# A minibinder against a helical face of a nucleotidyltransferase

The surface covered by this binder centred on a helix rich in aromatic side chains, with neighbouring strands and loops forming the rim. It belongs to a nucleotidyltransferase family protein from Pseudomonadota.

Target sequence: MVKPDFPMLLQPGVQKLSMADLHALAVAPFTSQRRQDLFQLFTNWQNAIRQAGVSGALWVDGSYLTEKPDPGDIDCVLWQPQWTRNTPMTPADQQQIASLMDHNGVKAVYHLDLYVERVVDFHRQAYWSGVLGFSHDRTTAKGFAEITL

Starting binder, 69 residues: MLTEEEAKAYIAGIRYALHLLERGRSIGPLLPFNFPEFSPEEKRETRRYLEEALRYFQRALREARRRSQ

Here is the predicted structure of the unmutated complex.
Amino acid sequence: MVKPDFPMLLQPGVQKLSMADLHALAVAPFTSQRRQDLFQLFTNWQNAIRQAGVSGALWVDGSYLTEKPDPGDIDCVLWQPQWTRNTPMTPADQQQIASLMDHNGVKAVYHLDLYVERVVDFHRQAYWSGVLGFSHDRTTAKGFAEITL
Amino acid sequence: MLTEEEAKAYIAGIRYALHLLERGRSIGPLLPFNFPEFSPEEKRETRRYLEEALRYFQRALREARRRSQ
């Protein structure tokens, strides 16, 4: 069954954006409280995981990057999370990071449909490029965002 | 065994990588492929690898469709 897609906000391919760019693209042009709330939740998650000592790269997609008036969540892949501190992780650090990467918990709290890819290889990059960079039937290329964590 | 949806995603992603290789562009900061800096030999080898991968996933798609029949 083919579901209709809304017009895309980005040109096809991966587009590097700052969070300010994302706001200008996906929040400011709309009168949607939902988009404002999702942006704040995404910002809160990024701050939490960054403060927990994690850096990486984010690929962002979904109806949030379309003209859909009130998208329900943000789709996100976190690539290659890296420990940013000079000291070894403690068990408490590990538990905090695990909770901030848990798909169900993060979706419930932040409305973020998060997937984590700890190792980058050709097949996983191809897979996610195909998922994020195309329409649901995979016939039409669309844009998605890359944001530095 | 791959599902039909998984195979479709791989095929789309590999075709996108081939497109970028032809144009000499990077996919993003995560990919080790800085296609603009590849030598002609590196581009040919990478194209061959991606085309072989494409054939593999196209076969996987056909197999997945047969399983759903």

The binder's first helix lay along H123 and Y127 of the target helix and reached the target loop carrying F134. The binder's loop crossed target W59, W79 and E146, while its second helix met target F122 and H123. All structures and binding outcomes here were predicted by computer, and none was measured. Each candidate was compared with the baseline, meaning the best design up to that point.

## The first helix at target Y127

A9→Y was predicted to be deleterious. Binder A9, in the first helix, had rested its methyl group against target Y127, and the tyrosine variant could not be placed reliably on the target. A large ring probably did not fit where the helices came so close.

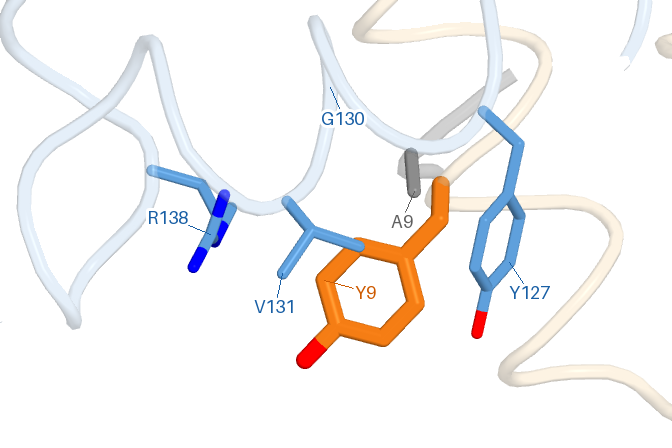
A9→Y beside target Y127, G130, V131 and R138, with the old side chain in gray, the new one in orange and target residues in blue. Each close-up shows one of several predicted models, with close polar atoms joined by dashes; the text follows the consensus of the predictions, so the two can differ.

A9→G also underperformed in silico, leaving the binding mode uncertain. Glycine removed the methyl that had touched target Y127, and its flexibility may have loosened the helix as well.

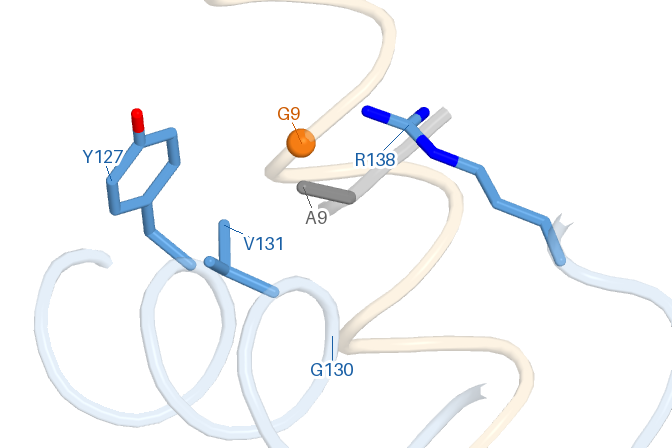
A9→G with target Y127, G130, V131 and R138.

With Y10→S, predicted binding was weaker. Binder Y10 had lain against target H123 and Y127 while hydrogen bonding to R124. No dependable arrangement emerged for serine, which was presumably too short to span those partners despite keeping a hydroxyl.

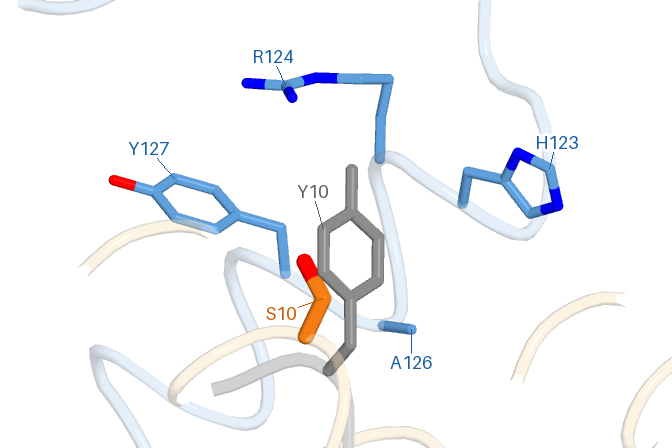
Y10→S among target H123, R124, A126 and Y127.

The E6→L candidate was predicted to bind more weakly. Binder E6, near the start of the helix, had leaned on target Y127. Leucine might seem a reasonable partner for a ring, but the variant had no well-defined position, and the contacts did not explain the loss.

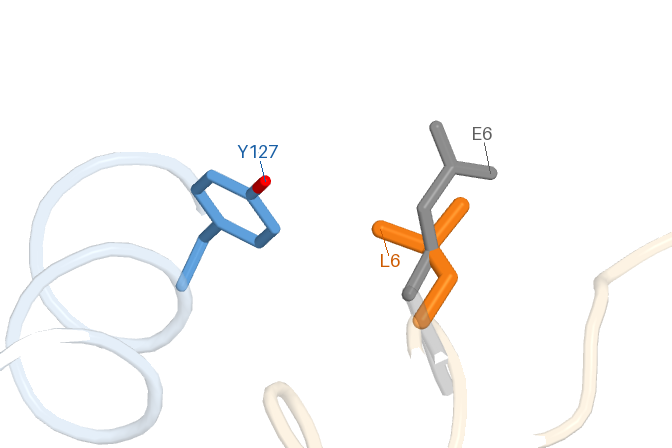
E6→L next to target Y127.

## Around target F122 and Y127

F33→Y was predicted to be neutral, so the starting design remained the baseline. Both rings reached from the binder's loop to target F122, and the added hydroxyl found no evident partner.

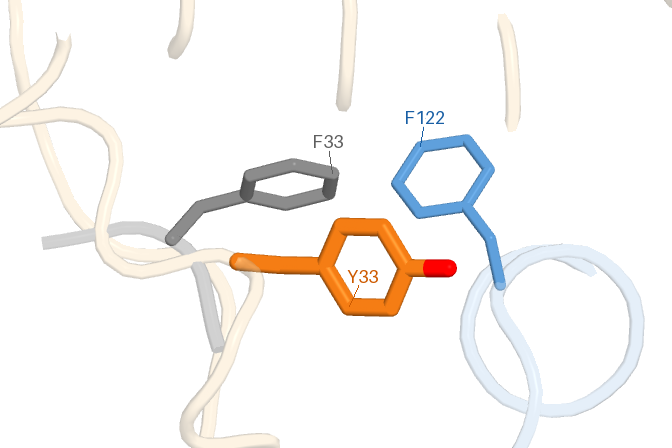
F33→Y beside target F122.

Y49→W left predicted binding about the same and was not kept. From the binder's second helix, tryptophan met target F122 just as tyrosine had, so the extra aromatic surface apparently added little.

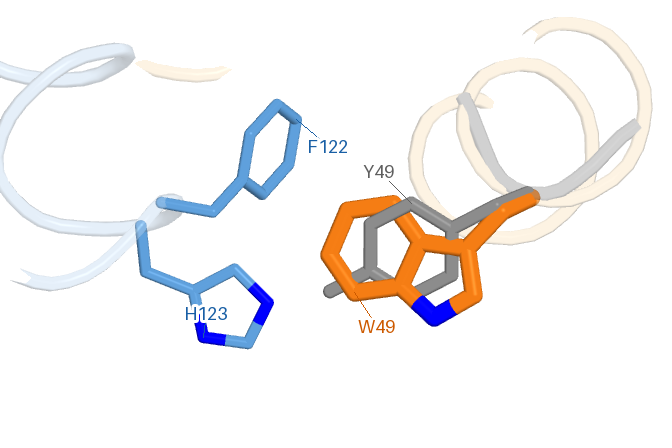
Y49→W with target F122 and H123.

Back in the first helix, A9→T underperformed in silico. Alanine's contact with target Y127 gave way to a complex that could not be modelled with confidence. Threonine branches close to the backbone and suits helices less well. Together with tyrosine and glycine, it suggested a site fitted closely to a small, helix-favoring residue.

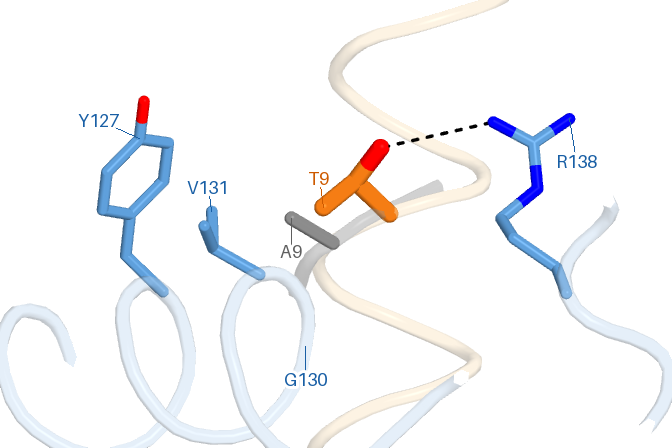
A9→T near target Y127, G130, V131 and R138.

Y49→I was predicted to be neutral and was set aside. The isoleucine lost target F122 and found no lasting replacement. Elsewhere, binder Y16 lost its contact with target G13 and its hydrogen bond to the backbone of target V14. These interactions seemed dispensable in this background.

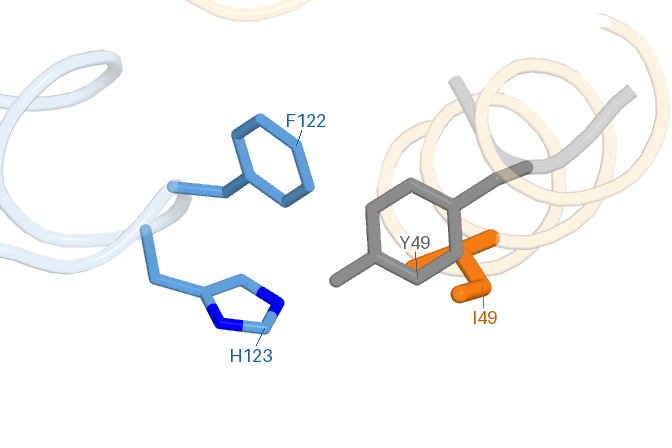
Y49→I with target F122 and H123.

## The middle of the first helix

A12→I made no appreciable difference to predicted binding, and alanine stayed. Binder A12 had touched target F134 and R138, whereas isoleucine touched F134 and G130. Binder Y16 again let go of target G13 and V14, so the change looked like an even exchange of contacts.

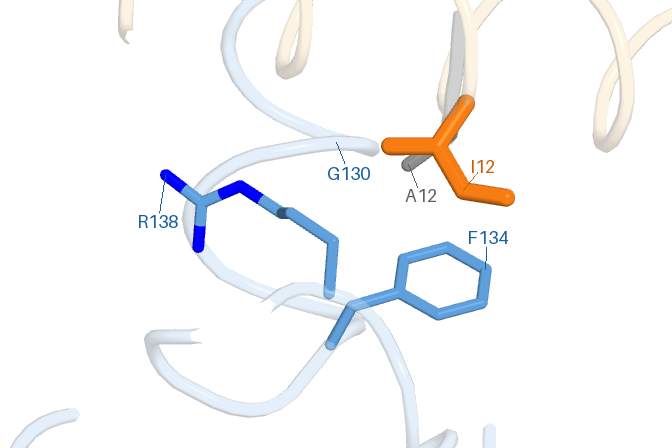
A12→I among target G130, F134 and R138.

The I14→F candidate was predicted to bind more tightly and became the baseline. Binder I14 had only grazed target A126, but the longer, flat phenylalanine settled against both A126 and H123. Binder Y49 also gained a hydrogen bond to target H123, while binder Y16 lost its links to target G13 and V14. Fuller packing on the central helix probably outweighed that loss at the rim.

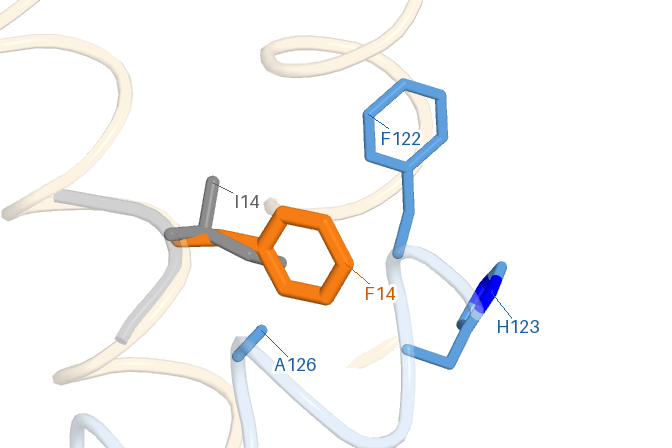
I14→F facing target F122, H123 and A126.

## The loop and first helix, from target F122 to F134

P32→A performed much like the new baseline in silico and was not carried forward. Proline in the binder's loop had touched target F122, while alanine made no persistent contact. Neither that contact nor proline's rigidity appeared essential.

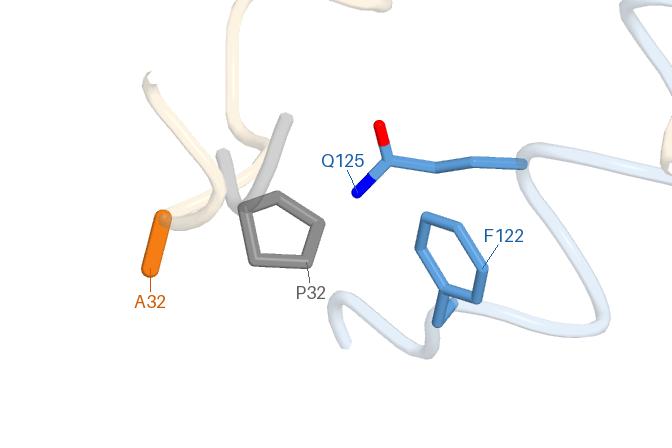
P32→A near target F122 and Q125.

Y10→Q was predicted to be strongly deleterious. Tyrosine had engaged target H123, R124 and Y127, and without it the binder found no convincing placement. Glutamine, like serine, can form hydrogen bonds but lacks a ring, which suggested that polarity alone could not replace the aromatic face.

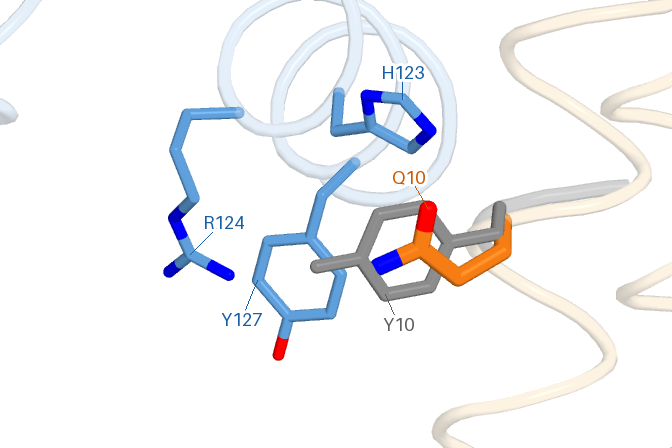
Y10→Q, with the variant laid onto the earlier design's pose, beside target H123, R124 and Y127.

Predicted binding was weaker with A12→F. In this baseline binder A12 sat against target F134, and the phenylalanine variant gave no trustworthy geometry. Since isoleucine had been tolerated earlier, the site may have had room for moderate bulk but not for a rigid ring.

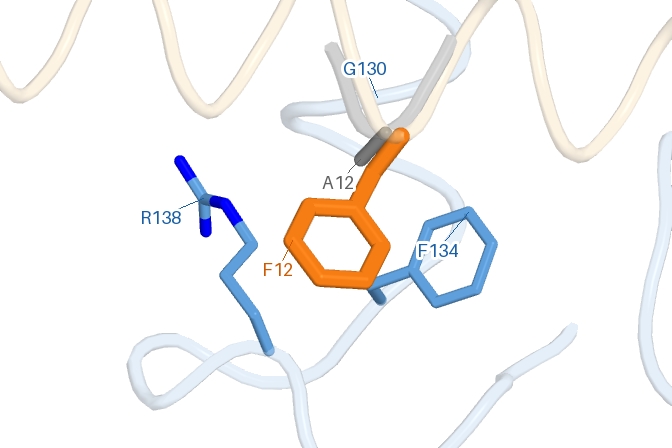
A12→F with target G130, F134 and R138.

## Both helices at target F122, H123 and A126

F57→Y outperformed the baseline in silico and was carried forward. In the binder's second helix, the ring stayed against target H123 and now hydrogen bonded to it as well. Binder F14 and L31 gained contacts with target F122, and the backbone of binder L30 gained a hydrogen bond to target Q125, although binder F33 lost touch with Q125. Histidine offers both a flat ring and polar nitrogens, which probably made tyrosine the better match.

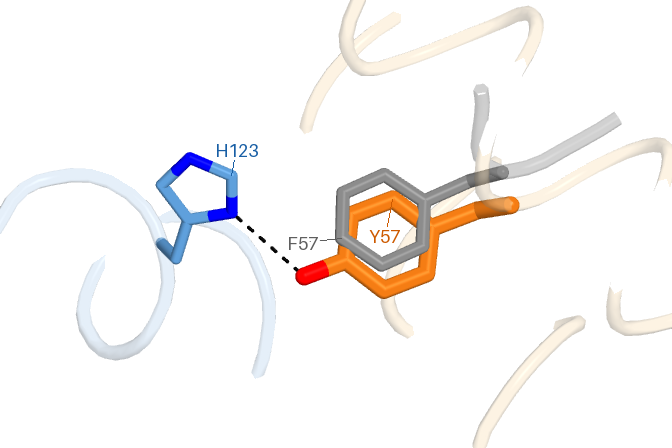
F57→Y beside target H123.

A17→L was predicted to be beneficial and joined the baseline. In the first helix, alanine had made no lasting contact, whereas leucine reached target F122 and A126. Binder I27 gained a contact with target W59, as did binder T46 with target F122. In exchange, binder E6 left target Y127, binder A12 left target R138, and the backbone of binder L31 lost a hydrogen bond to target Q125. Leucine most likely filled a hydrophobic gap while preserving the helix.

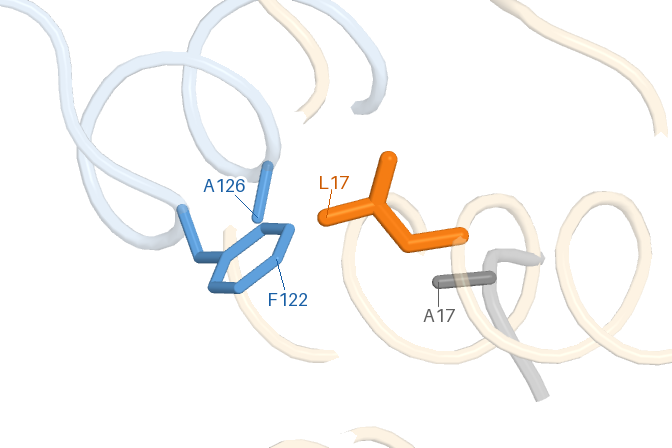
A17→L facing target F122 and A126.

The G13→Y candidate was predicted to bind far more weakly. Binder G13, in the first helix, had just brushed target A126, S129 and G130. Tyrosine pressed against A126 and S129, and the binder shifted. Binder E6, A9 and Y10 picked up target Y127, G130 and A126, respectively. However, binder Y10 lost its hydrogen bond to target R124, binder F14 left target H123, and binder L17 left target F122. The absence of a side chain had probably allowed the helices to sit close together.

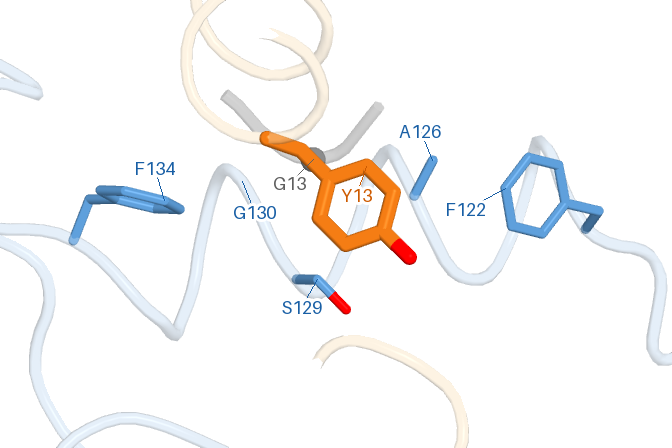
G13→Y among target F122, A126, S129, G130 and F134.

F14→A underperformed in silico, so phenylalanine stayed. Its ring had covered target F122, H123 and A126, while alanine scarcely reached A126. Binder L17 also traded target F122 for Q125. As with the earlier comparison to isoleucine, the result suggested that this space needed the reach and breadth of a ring.

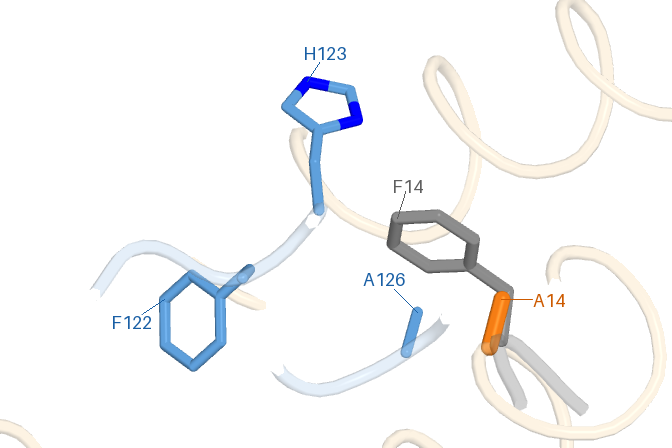
F14→A with target F122, H123 and A126.

## The interface as a whole

The best design in the series carried I14→F + A17→L + F57→Y. It was predicted to bind far more tightly than the starting design, and its interface was modelled with confidence.

Final binder: MLTEEEAKAYIAGFRYLLHLLERGRSIGPLLPFNFPEFSPEEKRETRRYLEEALRYYQRALREARRRSQ

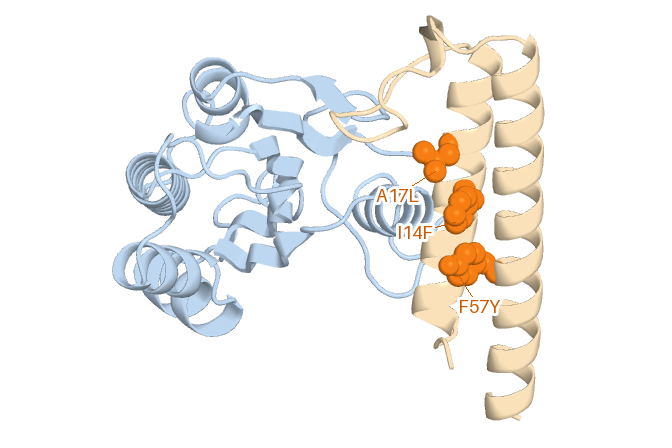
The whole final complex, with the target in pale blue, the binder in pale orange and the side chains that differ from the start as orange spheres.

The predictions favored a binder that enclosed target F122, H123 and A126, using an aromatic ring at binder position 14, a hydrophobic leucine at 17, and a tyrosine at 57 able to both pack and hydrogen bond. They also favored tyrosine at binder position 10, spanning target H123, R124 and Y127. Where the helices approached closely, the preference was for small binder residues: alanine at 9 and glycine at 13.

Binder positions 32, 33 and 49 tolerated the changes tried, and position 12 accepted alanine or isoleucine. Binder I27, P29 and L30 covered the target's strands but were never varied, so their preferences remained unknown. The changes to avoid, on these predictions, were a ring at 9, 12 or 13, glycine or threonine at 9, leucine in place of glutamate at 6, and removal of the ring at 10 or 14.